# Editing a minibinder against a bacterial TOBE domain

The surface this binder covers is a patch of beta strands and neighbouring loops on a bacterial TOBE domain protein, where hydrophobic side chains lie among polar and charged ones.

Target sequence: MKLSARNQLTGVIELVEQGQVNSEIYVKLNSGYTIVSVITNNAVKNLDLKIDDIVTVIFKSSCVLITTDVSLNISARNKLQGSVENIYLGSVTAEVEIDIGNKERVIAVITASSIKNLHIKIGNSVSAIIKATDVMIGK

The binder has 69 residues, with two helices joined by a loop.

Starting design: DRLRELRRERRRFFQRIRDAFRAREARQRAAGDTSPPRFESGERSLLRAARRQYRRVGRQIRAEERRQQ

Modelled complex:
């Protein structure tokens, strides 16, 4: 897809759970992780999202949080553990490429000070945290 | 009628699939595990069967809707 969002991951819908206004879309990624997206019921209808559909999971690199605390307990639905593959450190921000398994990658853009304060280095194990409401689905 | 019965059947298979996902999430939360979530082997077999039936009934619903226009 031609989008400015840095994260565009192909996956297969495992479940569509409809609520009153919004639906939860469960998508299995190549890494084996299930990522959850929360979108409006109208979006589900307009895209005709069904179990077994091949879709693109879409989210901005700025919406990805990084933690080194594996026991972190927060309300965000998506926690993808991986290893830091690359870091592109600038003066204000840093781009971090995280290998989440099976040649699948998540890109985060965080502050340069966060790289330093969390001691994030290539090869380290980290978790990428993404809110379900920040995840879009493309078909 | 036929559509009502098919939709009821599809919902039962959907509930089995949802229950498996909720059980997996509950186990992962209890363990504090951040690894890729896994189904147990018995769950995988039941889930495969439920997903097959869900898709089959879904096809039958679409065919019946076309007949009724």

Every structure and outcome described here comes from computational prediction, not from measurement. Each variant is made from the running best and compared with it. Residues belong to the binder unless marked as the target's.

## F14Y

Q: F14, in the first helix, has no reliable contacts because the starting design lacks a settled pose. What does adding a hydroxyl do?

A: The variant ranks far higher and becomes the running best. Y14 rests against target L15 and hydrogen bonds to the backbone of target V16. Phenylalanine's side chain cannot form that bond, which probably helps anchor the helix.

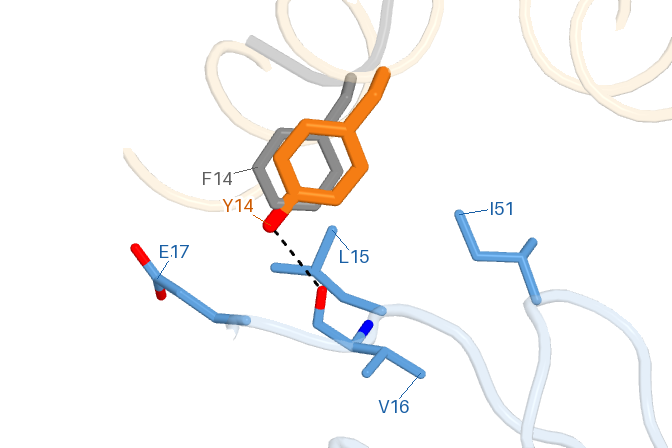
F14Y, with the old side chain gray, the new one orange, and target L15, V16, E17 and I51 blue. Dashes in these pictures mark polar contacts in a single prediction; the text goes by what most predictions agree on, which may be fewer bonds.

## F21I

Q: Further along that helix, F21 lies against target E14 and L15. How does isoleucine compare?

A: The predicted effect is positive, and the edit is kept. I21 retains both contacts and adds target Y26, which binder E25 now also touches. The smaller, branched side chain may fit the strands more closely.

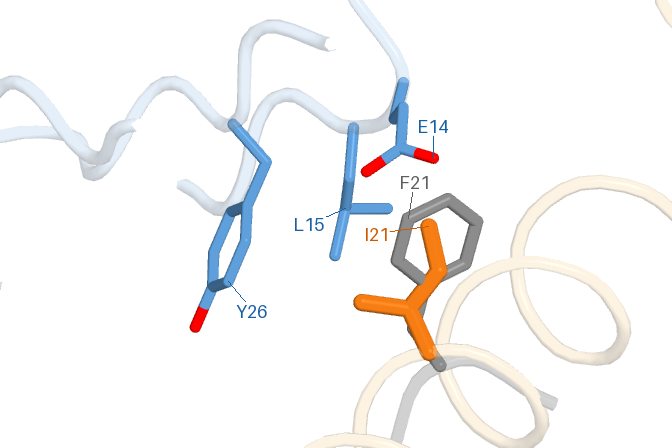
F21I beside target E14, L15 and Y26.

## S35G

Q: Loop residue S35 only grazes target Y33. What happens with glycine?

A: It ranks far lower, and the binder has no dependable placement. Glycine's flexibility may loosen the loop.

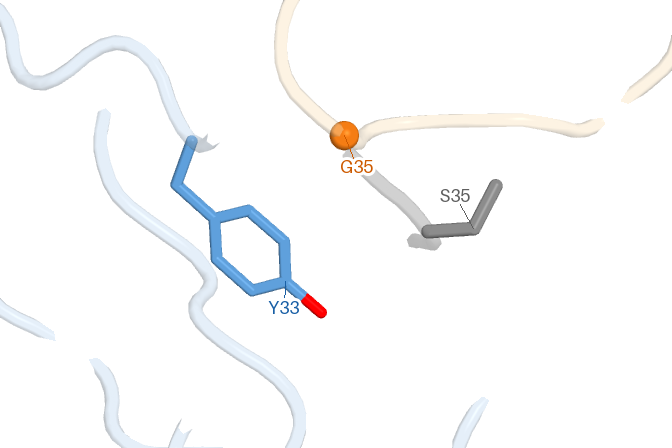
S35G overlaid on the earlier pose, near target Y33.

## S41A

Q: S41, in the second helix, makes no consistent target contact. Does alanine change anything?

A: The edit is expected to hurt greatly. A41 also lacks a lasting contact, but Y14 loses target I51 and E25 loses target Y26, suggesting an indirect effect on how the binder sits.

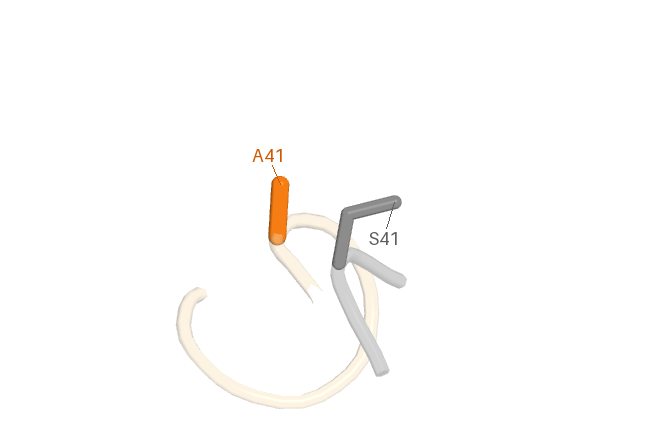
S41A, with the old binder overlaid on the new pose and no target residue nearby.

## S45V

Q: One turn along, S45 likewise has no regular partner on the target. What about valine here?

A: The ranking is about the same, so the running best stays. V45 gains no lasting contact, which may explain the tolerance.

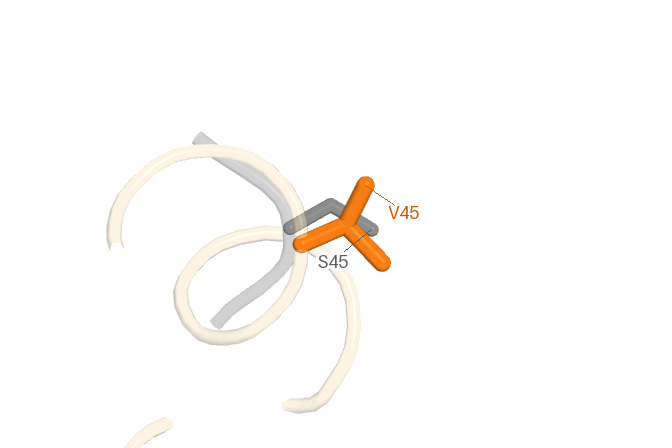
S45V, with no target residue close enough to show.

## R22H + T34N

Q: R22, in the first helix, forms a salt bridge with target E17. Loop residue T34 hydrogen bonds to target Q81 and, through its backbone, to target Y33. How do histidine and asparagine fare?

A: The predicted effect is roughly neutral, and neither is kept. H22 hydrogen bonds to target E17. N34 retains the backbone bond, touches target K79, and bonds to target S127 and the backbone of target V70. Extra contacts need not mean a better design.

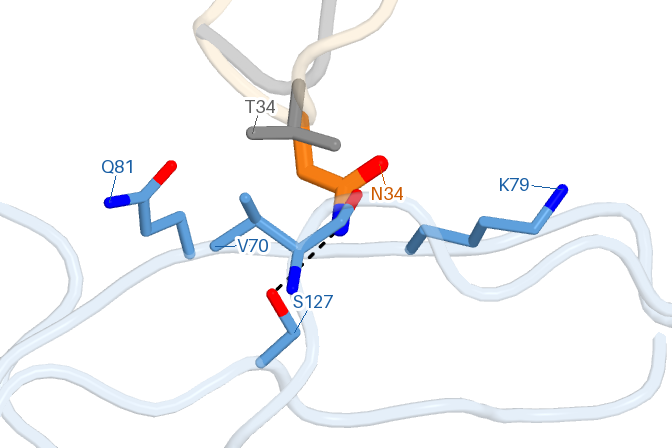
T34N among target V70, K79, Q81 and S127.

## Y54R

Q: Y54, in the second helix, leans on target I51. What follows from arginine?

A: The variant ranks far lower, with no reliable pose. A flexible, charged side chain is probably a poor cover for this hydrophobic residue.

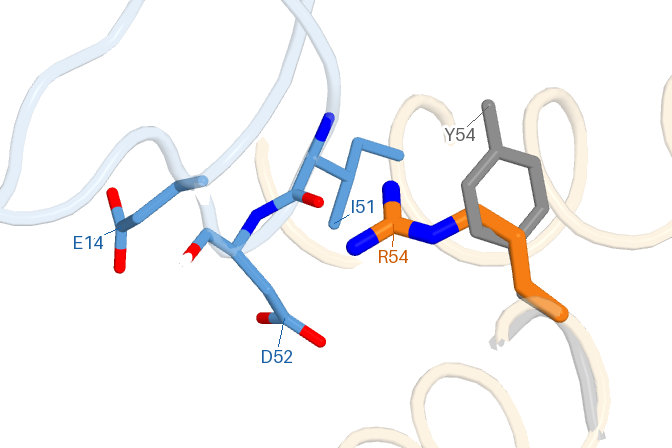
Y54R overlaid on the earlier pose, near target E14, I51 and D52.

## R24E

Q: R24, in the first helix, forms a salt bridge with target E14 and a hydrogen bond with target T34. What does reversing its charge do?

A: The predicted effect is strongly negative, and the placement becomes uncertain. Glutamate likely turns attraction to target E14 into repulsion.

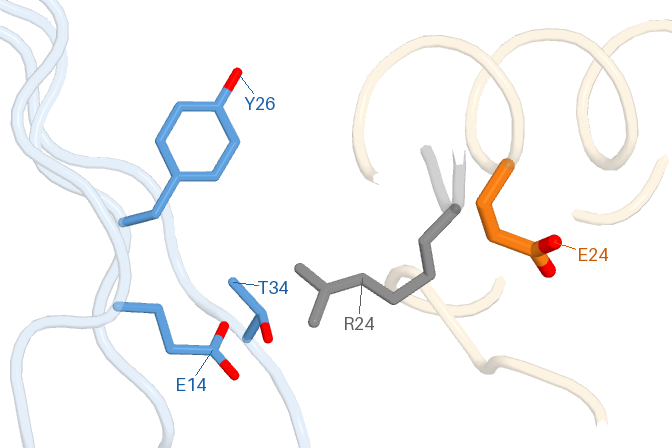
R24E beside target E14, Y26 and T34.

## Y14H + I21F

Q: Y14 contacts target L15, V16 and I51, while I21 meets target E14, L15 and Y26. What if they become histidine and phenylalanine?

A: Together they are expected to hurt greatly, and no clear pose emerges. Packing around target L15 may suffer from both sides, though this variant cannot separate the edits.

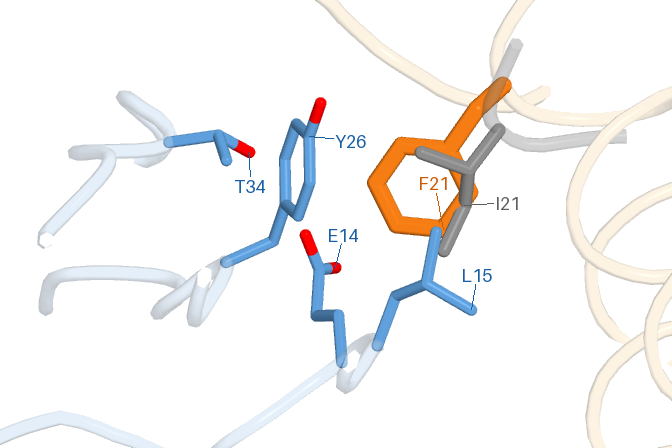
I21F beside target E14, L15, Y26 and T34.

## T34N + S35G

Q: In the loop, T34 bonds to target Y33 and Q81, and S35 brushes target Y33. How does an asparagine-glycine pair do?

A: It ranks far lower and lacks a settled pose. S35G did the same alone, so glycine is the likelier cause.

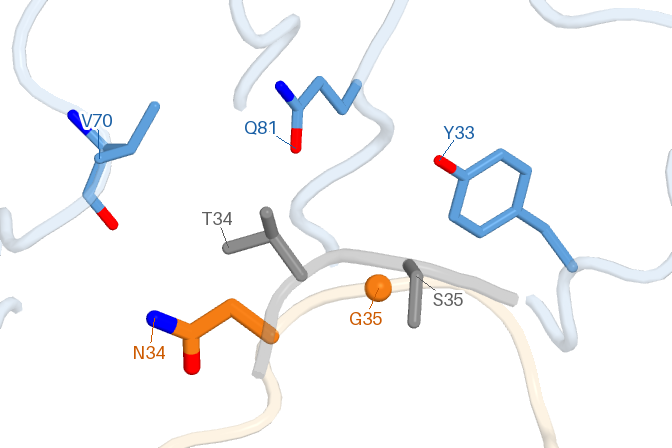
T34N + S35G overlaid on the earlier pose, near target Y33, V70 and Q81.

## P37N + Y54M

Q: Loop residue P37 sits against target Y33, and Y54 against target I51. What comes of asparagine and methionine?

A: The predicted effect is strongly negative. N37 bonds to the backbones of target T34 and K79, M54 still touches target I51, and R18 gains a salt bridge with target E17. Losing proline's rigidity or tyrosine's broad ring might outweigh these gains.

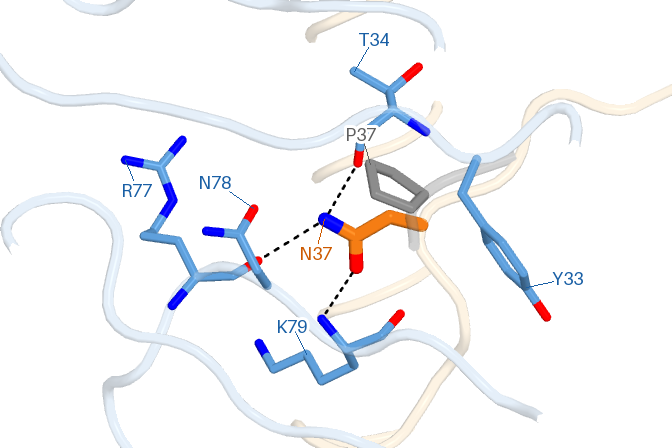
P37N near target Y33, T34 and K79, with the old binder overlaid on the new pose.

## Y14H

Q: Y14 touches target L15 and I51 and bonds to the backbone of target V16. What does histidine do alone?

A: It ranks lower, though less severely than with I21F. H14 keeps target L15 and the backbone bond but loses target I51, while R18 gains a salt bridge with target E17. The smaller ring probably cannot span both hydrophobic residues.

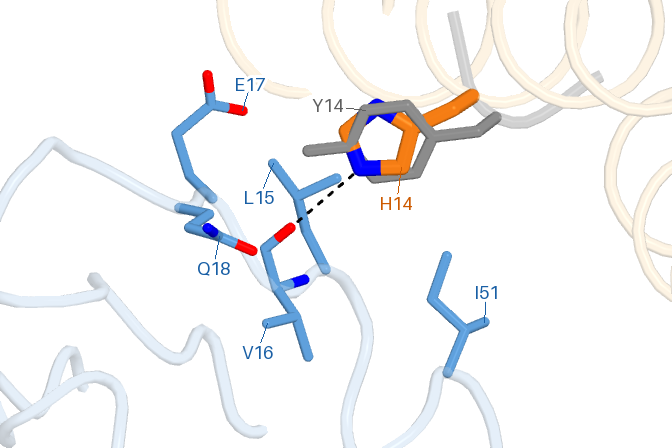
Y14H beside target L15, V16, E17 and I51.

## R18M + T34L

Q: R18, in the first helix, lies along target L15, and T34 bonds to target Y33 and Q81. What if both turn hydrophobic?

A: The pair is expected to hurt greatly. No trustworthy pose remains; lost charge or lost hydrogen bonding could be responsible.

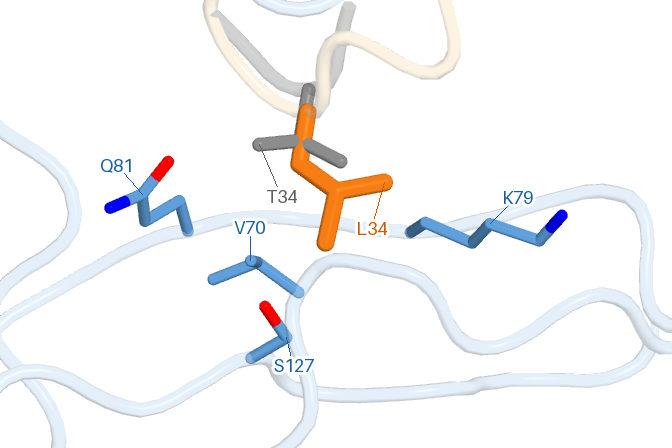
T34L among target V70, K79, Q81 and S127.

## R18Y + R55E

Q: R18 touches target L15, while R55, in the second helix, rests on target D52 and forms a salt bridge with it. How do tyrosine and glutamate compare?

A: The variant ranks far lower, without a dependable placement. Repulsion between E55 and target D52 is plausible, but R18Y may contribute.

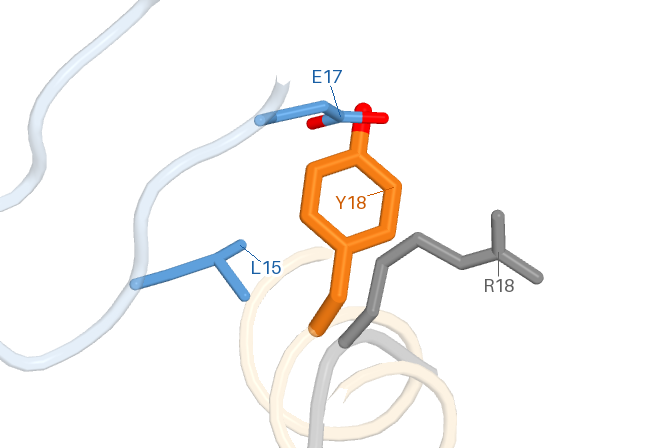
R18Y overlaid on the earlier pose, near target L15 and E17.

## R51M

Q: R51, in the second helix, also forms a salt bridge with target D52. What happens with methionine?

A: The predicted effect is strongly negative. M51 settles against target I51 instead, which apparently cannot make up for the lost charge pair.

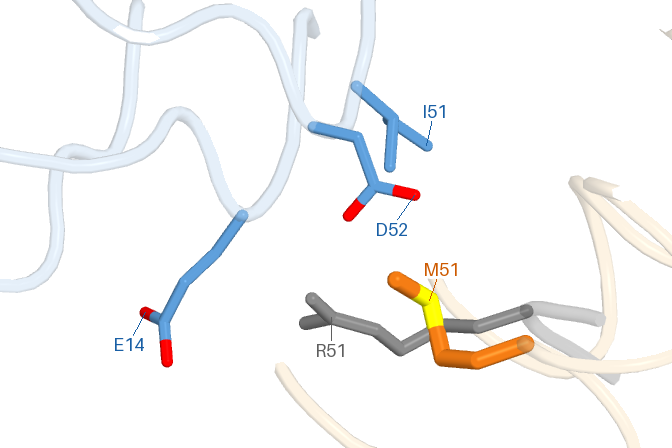
R51M beside target E14, I51 and D52.

## T34Y

Q: T34 links the loop to target Y33 and Q81. What does tyrosine do here?

A: It is expected to hurt greatly, and the pose becomes uncertain. The ring may be too bulky for this position.

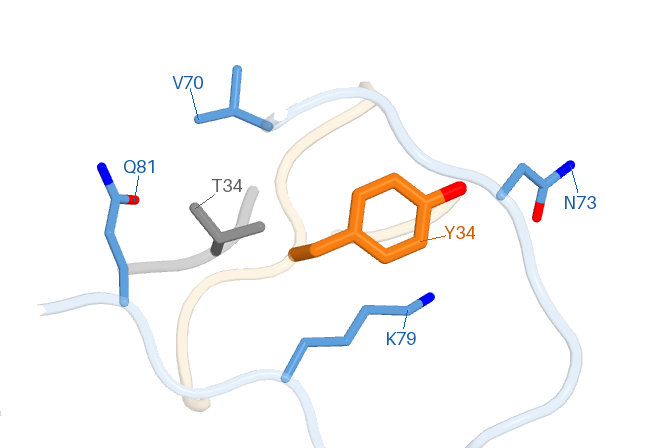
T34Y overlaid on the earlier pose, near target V70, N73, K79 and Q81.

## R22H + E25D

Q: In the first helix, R22 pairs with target E17 and E25 lies against target Y26. What if they shorten to histidine and aspartate?

A: The variant ranks higher and becomes the running best. H22 hydrogen bonds to target E17, and D25 scarcely reaches target Y26. These contacts do not explain the gain, and neither edit is tested alone.

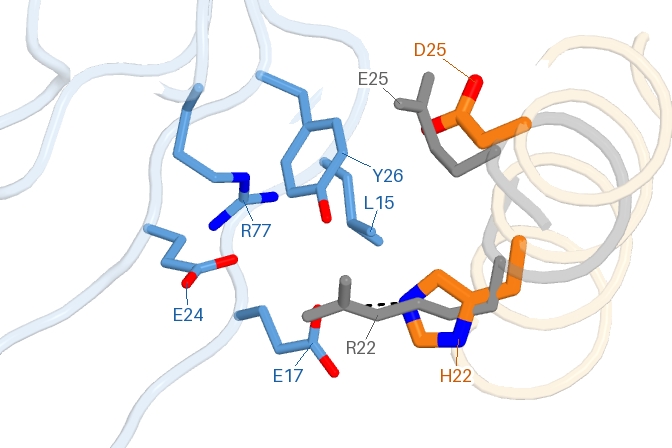
R22H + E25D near target L15, E17, E24, Y26 and R77.

## F39I + Y54H

Q: Loop residue F39 skims target E14, and Y54 covers target I51. How do isoleucine and histidine fare?

A: They rank far lower, and the binder adopts a different pose. I39 has no consistent contact, while H54 touches target L15 and bonds to target E17. Either original ring may help maintain the earlier arrangement.

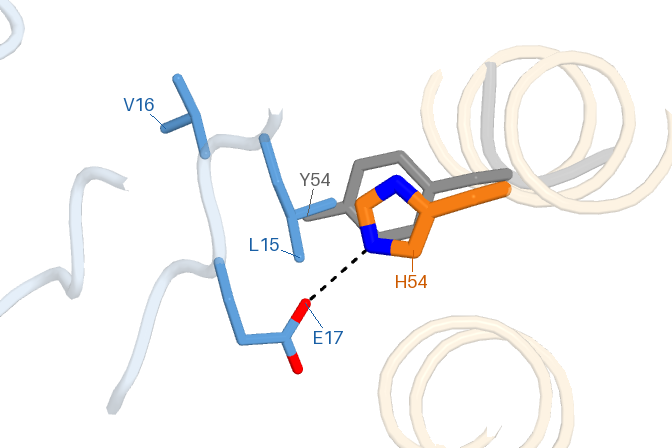
Y54H near target L15, V16 and E17, with the old binder overlaid on the new pose.

## T34N + L47I

Q: T34 now bonds only to target Y33, through its backbone, and L47, in the second helix, has no lasting target contact. What do asparagine and isoleucine bring?

A: The ranking is essentially unchanged, and neither is kept. N34 retains that bond, touches target K79, and bonds to target S127 and the backbone of target Q81. I47 gains no partner. Again, added loop contacts bring no evident benefit.

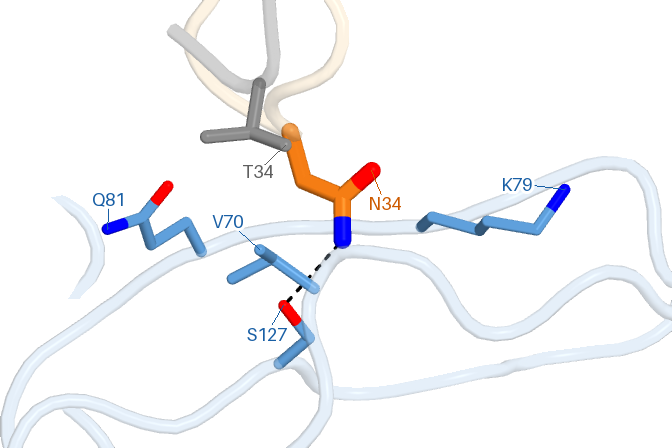
T34N beside target V70, K79, Q81 and S127.

## The final design and what this target wants

The best design overall carries F14Y + F21I + R22H + E25D. It ranks far higher than the start, and its interface is predicted with confidence.

Final sequence: DRLRELRRERRRFYQRIRDAIHARDARQRAAGDTSPPRFESGERSLLRAARRQYRRVGRQIRAEERRQQ

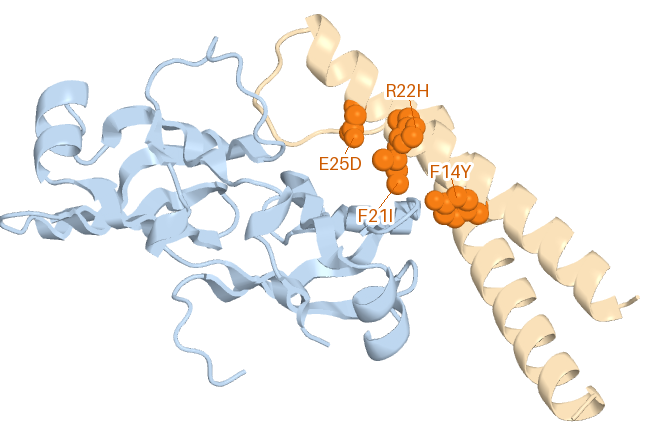
The final complex, with the target pale blue, the binder pale orange, and side chains that differ from the start as orange spheres.

The predictions favor covering target L15 and I51. Position 14 does best with tyrosine, which reaches both and bonds to the backbone of target V16. Position 21 prefers isoleucine to phenylalanine, extending the packing to target Y26. I17 and Y54 add cover for target I51, and every variant replacing Y54 ranks far lower.

Around this patch, they favor arginines facing acidic residues: R24 at target E14, R51 at target D52 and, on evidence from paired edits only, R55 at target D52 and R18 at target E17. H22 and D25 are favored as a pair.

The loop meets target Y33 through P36, P37 and the backbone of T34, where a small polar residue seems to suit. The predictions argue against glycine at 35, tyrosine at 34, acidic side chains opposite the target's own, and alanine at 41, even though that position has no steady contact with the target.